The starting design was a nanobody modelled against a bacterial bAvd-like domain-containing protein, with CDR2 and CDR3 lying across the target's helices. Nothing was measured experimentally; all structures and binding effects are computational predictions.

Target: MCAKVYPHQNFYAKSKQTAHDTPLFRATYKLYLAWYRHCQIIPKKDRFAIGQKTENLLLEIMTLVVAAYHTKDASRKREILFQINLKSESVKILFRLAKDVRAIEQQHYIDYESRLQEIGKMIGGWIRQTQSSSIG

Starting nanobody: QVQLVESGGGMVQPGGSLRLSCAASGFTFSKADMSWVRRAPGKGPEWVSDILSILSYTYYADSVKGRFTISRDNAKNTLYLQMNSLKPEDTALYYCVKEEFLFFSLLSSWGQGTQVTVSS

Predicted starting complex, target first:
């Protein structure tokens, strides 16, 4: 009675490709949703500093992902992807600060870092793809 | 190897309730975000609900908000969907879904589904 594992062929992942269907956008979107709700239960002083800055960076990343998706020039797209990468590193610093000031607990920090590691892999993969496309 | 086995479906009258279960194995369940997706007869898949690994945060499609409750038991590697106030339009094959982000690809692992039929 084993369930079958299917590759990405279903509506949820494959039926219509938009910027919002990219793995990078979806991972960032889910991270934003988690952080948005988490901020509502941390101390007010941290919410208006670390919380808000992190939220704004995640929104900026999502906007830049949409821009990268719609950019055809490989060099220009890579510039946008580098900006996304820099902002992702800033979010990493803010999560560590949130843990260090005890605005969030260690286990939550580990989860957020794991999500950022996956996002970093997606950014790197996309950058490499633009380099392969410009060669070919 | 990811395995997802749904159960708990059946036939119920409008206004009734059902609780779906999904037994998961082959991955670290507590670190995974999980979803329920349904497919009504003659229609494409429709997202129903997500539950995240972080703080078990939940999200719902507008069509089920207030009626359905997603939950998880990480000790038992089991995902649940409590469905209350069921309507005929909830009739569908319900799938337990695990998403995985691998490099720049999105992968989905789906169970075989459990049928929910709401009719008079």
């Amino acid at each position: 009675m084993c369930a079958k594992v299917y590759p990405h062929q279903n509506f949820y992942a494959k039926s219509k490709q938009t910027a919002h269907d990219t793995p990078l956008f979806r991972a960032t979107y889910k991270l934003y949703l988690a952080w948005y709700r988490h901020c509502q239960i941390i101390p007010k002083k941290d919410r208006f500093a670390i919380g808000q800055k992190t939220e704004n960076l995640l929104l900026e990343i999502m906007t830049l992902v949409v821009a990268a998706y719609h950019t055809k020039d490989a060099s220009r797209k890579r510039e946008i992807l580098f900006q996304i990468n820099l902002k992702s590193e800033s979010v990493k610093i803010l999560f560590r600060l949130a843990k260090d000031v005890r605005a969030i607990e260690q286990q939550h920090y580990i989860d957020y870092e794991s999500r950022l590691q996956e996002i970093g892999k997606m950014i790197g993969g996309w950058i490499r793809q633009t380099q392969s496309s410009s060669i070919g | 190897q990811v395995q997802l086995v749904e159960s708990g479906g059946g036939m119920v009258q409008p206004g009734g309730s059902l609780r779906l279960s999904c037994a998961a194995s082959g991955f670290t369940f507590s670190k995974a975000d999980m979803s329920w997706v349904r497919r009504a007869p003659g229609k494409g898949p429709e997202w129903v609900s997500d539950i995240l690994s972080i703080l078990s945060y939940t999200y719902y499609a507008d069509s089920v908000k207030g009626r359905f409750t997603i939950s998880r038991d990480n000790a038992k590697n089991t995902l649940y969907l409590q469905m209350n106030s069921l309507k005929p339009e909830d009739t569908a094959l319900y799938y337990c879904v695990k998403e995985e982000f691998l490099f720049f690809s999105l992968l989905s692992s789906w169970g075989q589904g459990t049928q929910v039929t709401v009719s008079s």

Numbering is sequential along each chain. In CDR2, Ile54, Leu55, Tyr57 and Tyr59 covered the target's surface around Arg37 and His108. In CDR3, Phe101 rested between target Ala27 and Met122, while Glu99 formed salt bridges with target Arg26 and Lys30.

The first step put arginine in place of Asp33 and serine in place of Leu106. Predicted binding was reduced, and the start remained the parent. Asp33 had paired with target Lys30 and Arg115, and Leu106 had leaned on target His8; the variant had no reliable pose. Charge repulsion and lost nonpolar contact were both plausible causes.

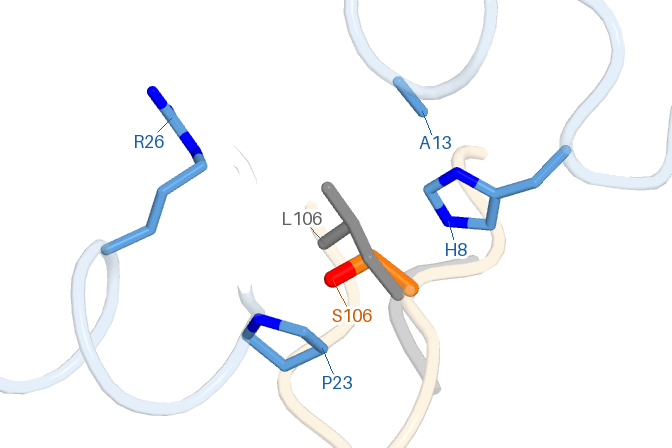
Serine (orange) in place of Leu106 (gray), overlaid on the earlier pose, with target His8, Pro23 and Arg26 in blue. The close-ups each come from a single predicted structure, whose polar contacts are dashed; only those that persist from model to model count as bonds in the text.

Isoleucine in place of Leu106 was predicted to bind better and became the parent. The side chain left target His8 for Pro23 and Arg26, while binder Ile54 and Phe101 gained contact with target Ala34 and Lys30, respectively. Isoleucine branches closer to the backbone, which may have suited the proline ring and the arginine's carbon chain.

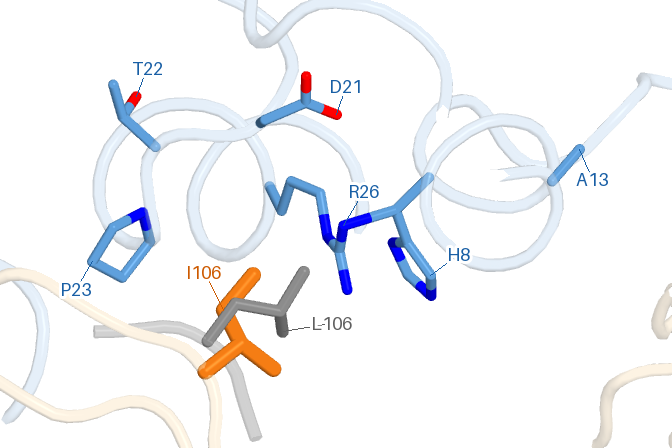
Isoleucine in place of Leu106, with target His8, Pro23 and Arg26.

Tryptophan in place of Asp50 was predicted to be severely damaging and was dropped. The aspartate, at the base of CDR2, had only grazed target Lys30, yet the variant could not be placed with confidence. There may have been no room for an indole ring.

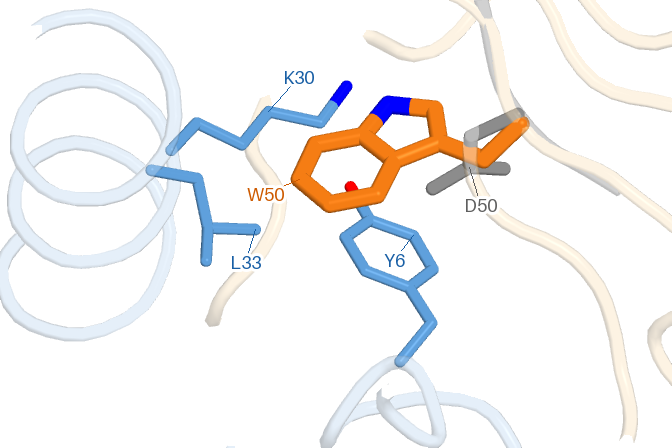
Tryptophan in place of Asp50, overlaid on the earlier pose, with target Tyr6, Lys30 and Leu33.

With glutamine in place of Phe101, the modelled interaction got much weaker, and the parent stood. The ring had lain against target Pro23, Arg26, Ala27, Lys30 and Met122, and no dependable pose remained without it. A polar amide probably matched this largely carbon-lined patch poorly.

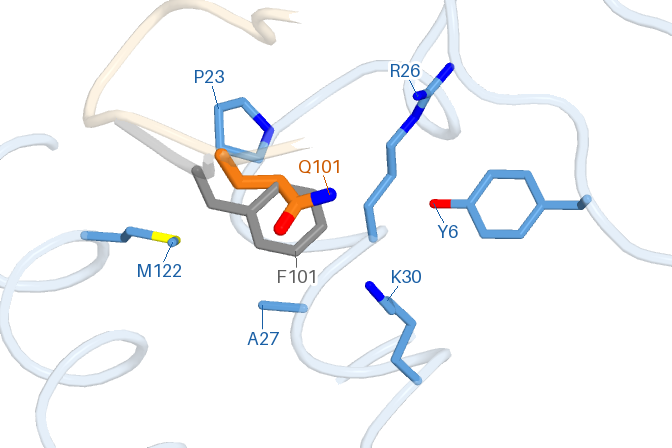
Glutamine in place of Phe101, with target Pro23, Arg26, Ala27, Lys30 and Met122.

Asparagine in place of Leu55 was predicted to be tolerated but was not kept. Leucine had rested on target His38 and His108, whereas asparagine only brushed His108, and binder Ser53 lost its hydrogen bond to target Asp111. Those contacts apparently contributed little in this parent.

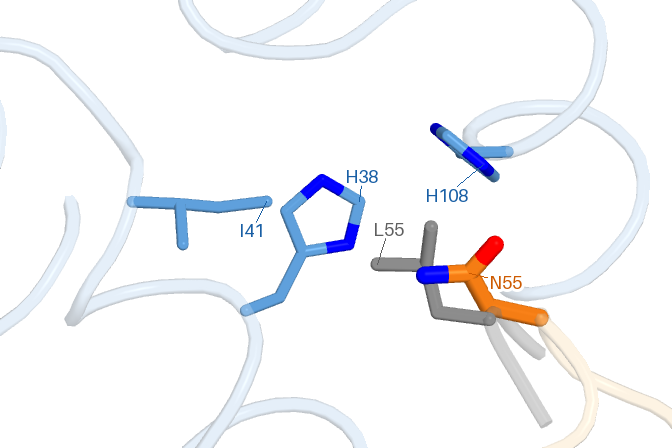
Asparagine in place of Leu55, with target His38, Ile41 and His108.

Leucine in place of Asp50, together with serine in place of Leu55, gave a far poorer predicted binder, which was set aside. Asp50's light contact with target Lys30 and Leu55's with the histidines gave way to an uncertain pose. Since position 55 had accepted a polar residue, losing the aspartate seemed the likelier cause, though this step did not isolate it.

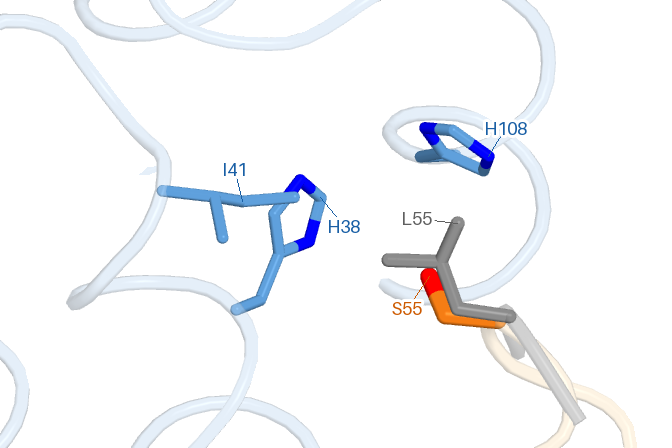
Serine in place of Leu55, overlaid on the earlier pose, with target His38, Ile41 and His108.

Leucine in place of Phe103 improved predicted binding and was carried forward. Both side chains sat against target Lys121, so the contacts did not explain the gain.

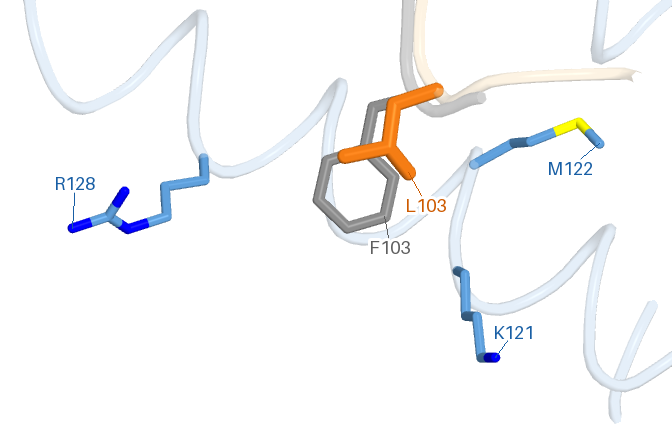
Leucine in place of Phe103, with target Lys121, Met122 and Arg128.

The next step put serine in place of Tyr57 and leucine in place of Phe101. The modelled interaction got much stronger, and this became the parent. Serine kept contact with target Arg37 but gave up tyrosine's packing and hydrogen bond at His38. Leucine stayed nonpolar over a smaller patch, target Arg26 and Ala27. Elsewhere, framework Trp47 gained a backbone hydrogen bond to target Asn10, binder Ile54 and Tyr59 gained contact with target Arg115 and Arg37, and Ser53 lost its bond to target Asp111. Smaller side chains may have let the nanobody seat differently, but neither replacement could be credited alone.

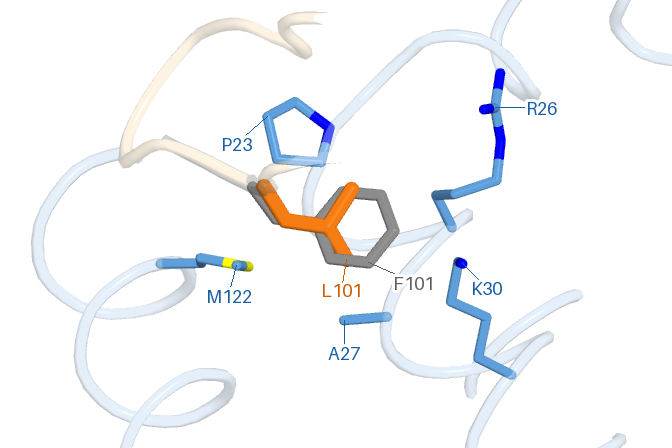
Leucine in place of Phe101, with target Pro23, Arg26, Ala27, Lys30 and Met122.

Glycines in place of Leu55 and Leu102 greatly reduced predicted binding and were discarded. Leu55 had touched target His38, Ile41 and His108, while glycine held no stable contact, and binder Ser57 came away from target Arg37. Position 102 only skimmed target Pro23 and Met122 either way. Lost packing or greater flexibility in either loop could have been responsible.

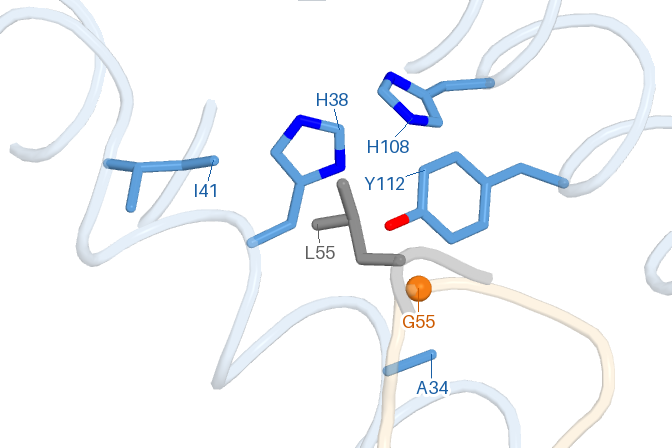
Glycine in place of Leu55, with target His38, Ile41 and His108.

Leucine in place of Ile106 was predicted to bind worse, so isoleucine stayed. Both contacted target Asp21, Thr22, Pro23 and Arg26, but the pose moved: framework Val37 and Pro45 left target Tyr12, and Trp47 left target His8. Side-chain shape here seemed to influence how the framework met the target.

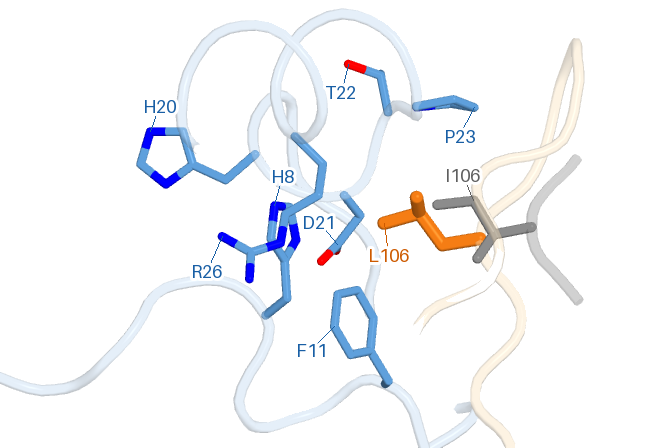
Leucine in place of Ile106, with target Asp21, Thr22, Pro23 and Arg26.

Glutamine in place of Ser57 made a much poorer predicted binder and was not retained. It kept contact with target Arg37 and added packing and a hydrogen bond at Ala34. However, binder Trp47 and Glu99 lost hydrogen bonds to target Asn10 and Tyr12, and binder Leu52 left target Leu33. The longer side chain apparently made local contacts at the expense of the wider fit.

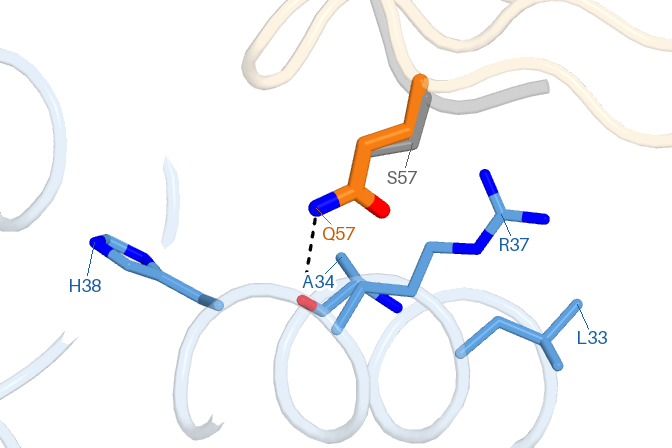
Glutamine in place of Ser57, with target Leu33, Ala34, Arg37 and His38.

With alanine in place of Thr58 and leucine in place of Ile106, the modelled interaction got weaker, and the parent was kept. Position 58 still bonded to target Arg37 through its backbone, and position 106 kept its neighbours. The nanobody shifted, however, parting Val37 from target Tyr12 and Trp47 from target His8 and Asn10. This resembled the leucine replacement alone, so alanine may have mattered little.

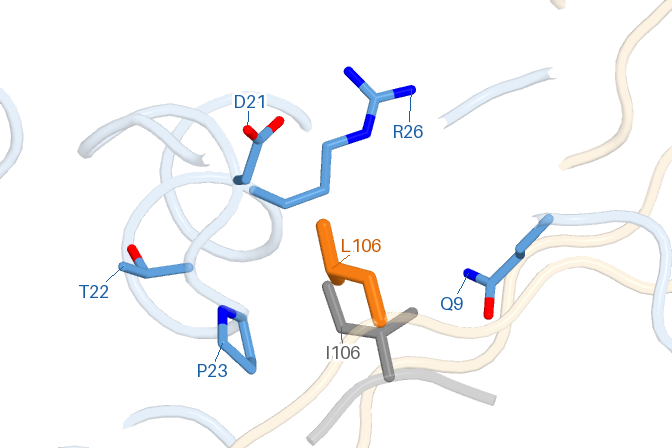
Leucine in place of Ile106, with target Gln9, Asp21, Thr22, Pro23 and Arg26.

Valine in place of Leu103 left predicted binding essentially unchanged, and leucine stayed. Packing against target Lys121 became glancing contact with Pro23, Lys121, Met122 and Gly125, and binder Ile106 left target Thr22. Close packing at position 103 seemed dispensable.

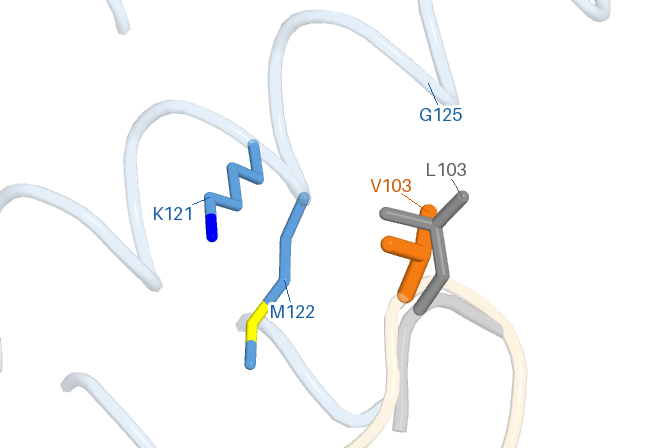
Valine in place of Leu103, with target Lys121, Met122 and Gly125.

Aspartate in place of Ser53, with leucine in place of Tyr59, was predicted to be highly damaging, and neither was kept. Aspartate turned a hydrogen bond with target Arg115 into a salt bridge. Leucine still touched target Leu33 but lacked tyrosine's bond to that backbone and its contact with Arg37. The pose moved, and binder Trp47 and Asp50 lost their hold on the target's His8 loop. New salt bridges, including ones to target Arg26 and Lys30, evidently did not compensate.

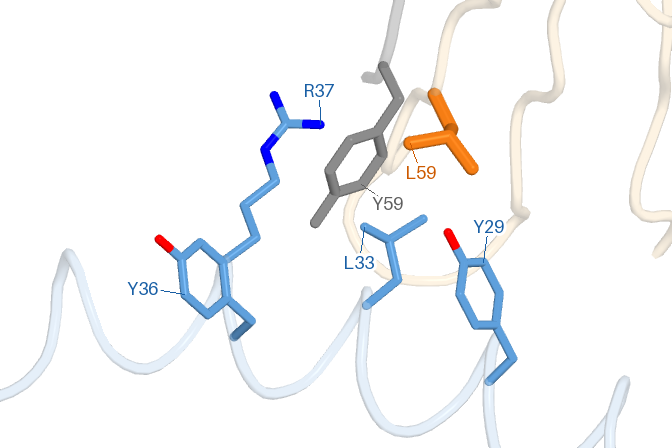
Leucine in place of Tyr59, with target Tyr29, Leu33, Tyr36 and Arg37.

Serine in place of Asp50 was predicted to bind far worse and was dropped. Aspartate had hydrogen-bonded to target His8, whereas serine found no lasting partner. In the shifted pose, binder Trp47 lost target His8, Asn10 and Tyr12. With a small residue faring as poorly as large ones, the carboxylate itself probably mattered.

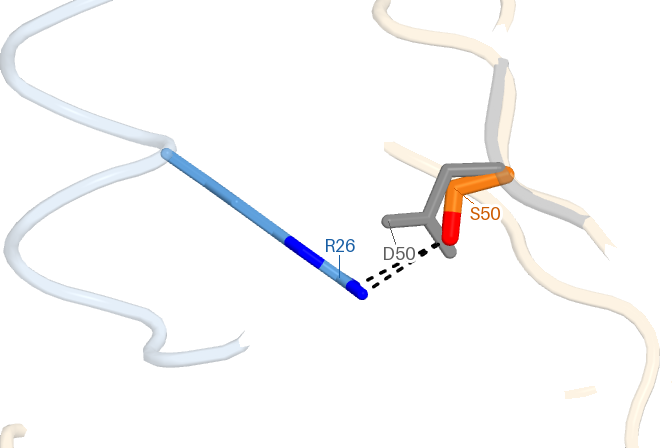
Serine in place of Asp50, with the earlier binder overlaid on the new pose and target Arg26 drawn.

The best design overall came from the eighth step and was a far better predicted binder than the start, with a confidently modelled interface. It carried Ser57, Leu101, Leu103 and Ile106.

Final nanobody: QVQLVESGGGMVQPGGSLRLSCAASGFTFSKADMSWVRRAPGKGPEWVSDILSILSSTYYADSVKGRFTISRDNAKNTLYLQMNSLKPEDTALYYCVKEELLLFSILSSWGQGTQVTVSS

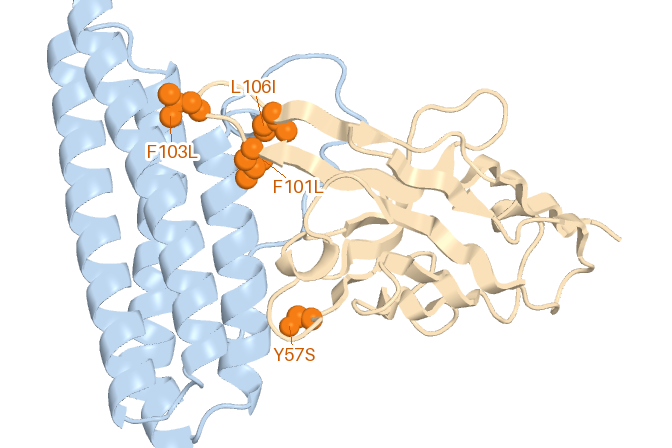
The final complex, with the target pale blue, the binder pale orange and side chains that differ from the start as orange spheres.

The predictions favored a binder that engaged both the target's helices and its loop from His8 to Tyr12. Binder Val37, Pro45, Trp47, Asp50 and Trp110 met that loop. On the helices, binder Asp33 paired with target Arg115, Glu99 paired with target Arg26 and Lys30, and Ile54 and Tyr59 supplied packing. The preferred side chains were aspartate at 50, isoleucine at 106, leucine or valine at 103, and a small serine at 57 alongside a nonpolar leucine at 101. The predictions disfavored replacing Asp50, putting glutamine at 57 or 101, and placing glycines at both 55 and 102. They also went against variants that added local bonds while loosening the framework's contact with the target's loop.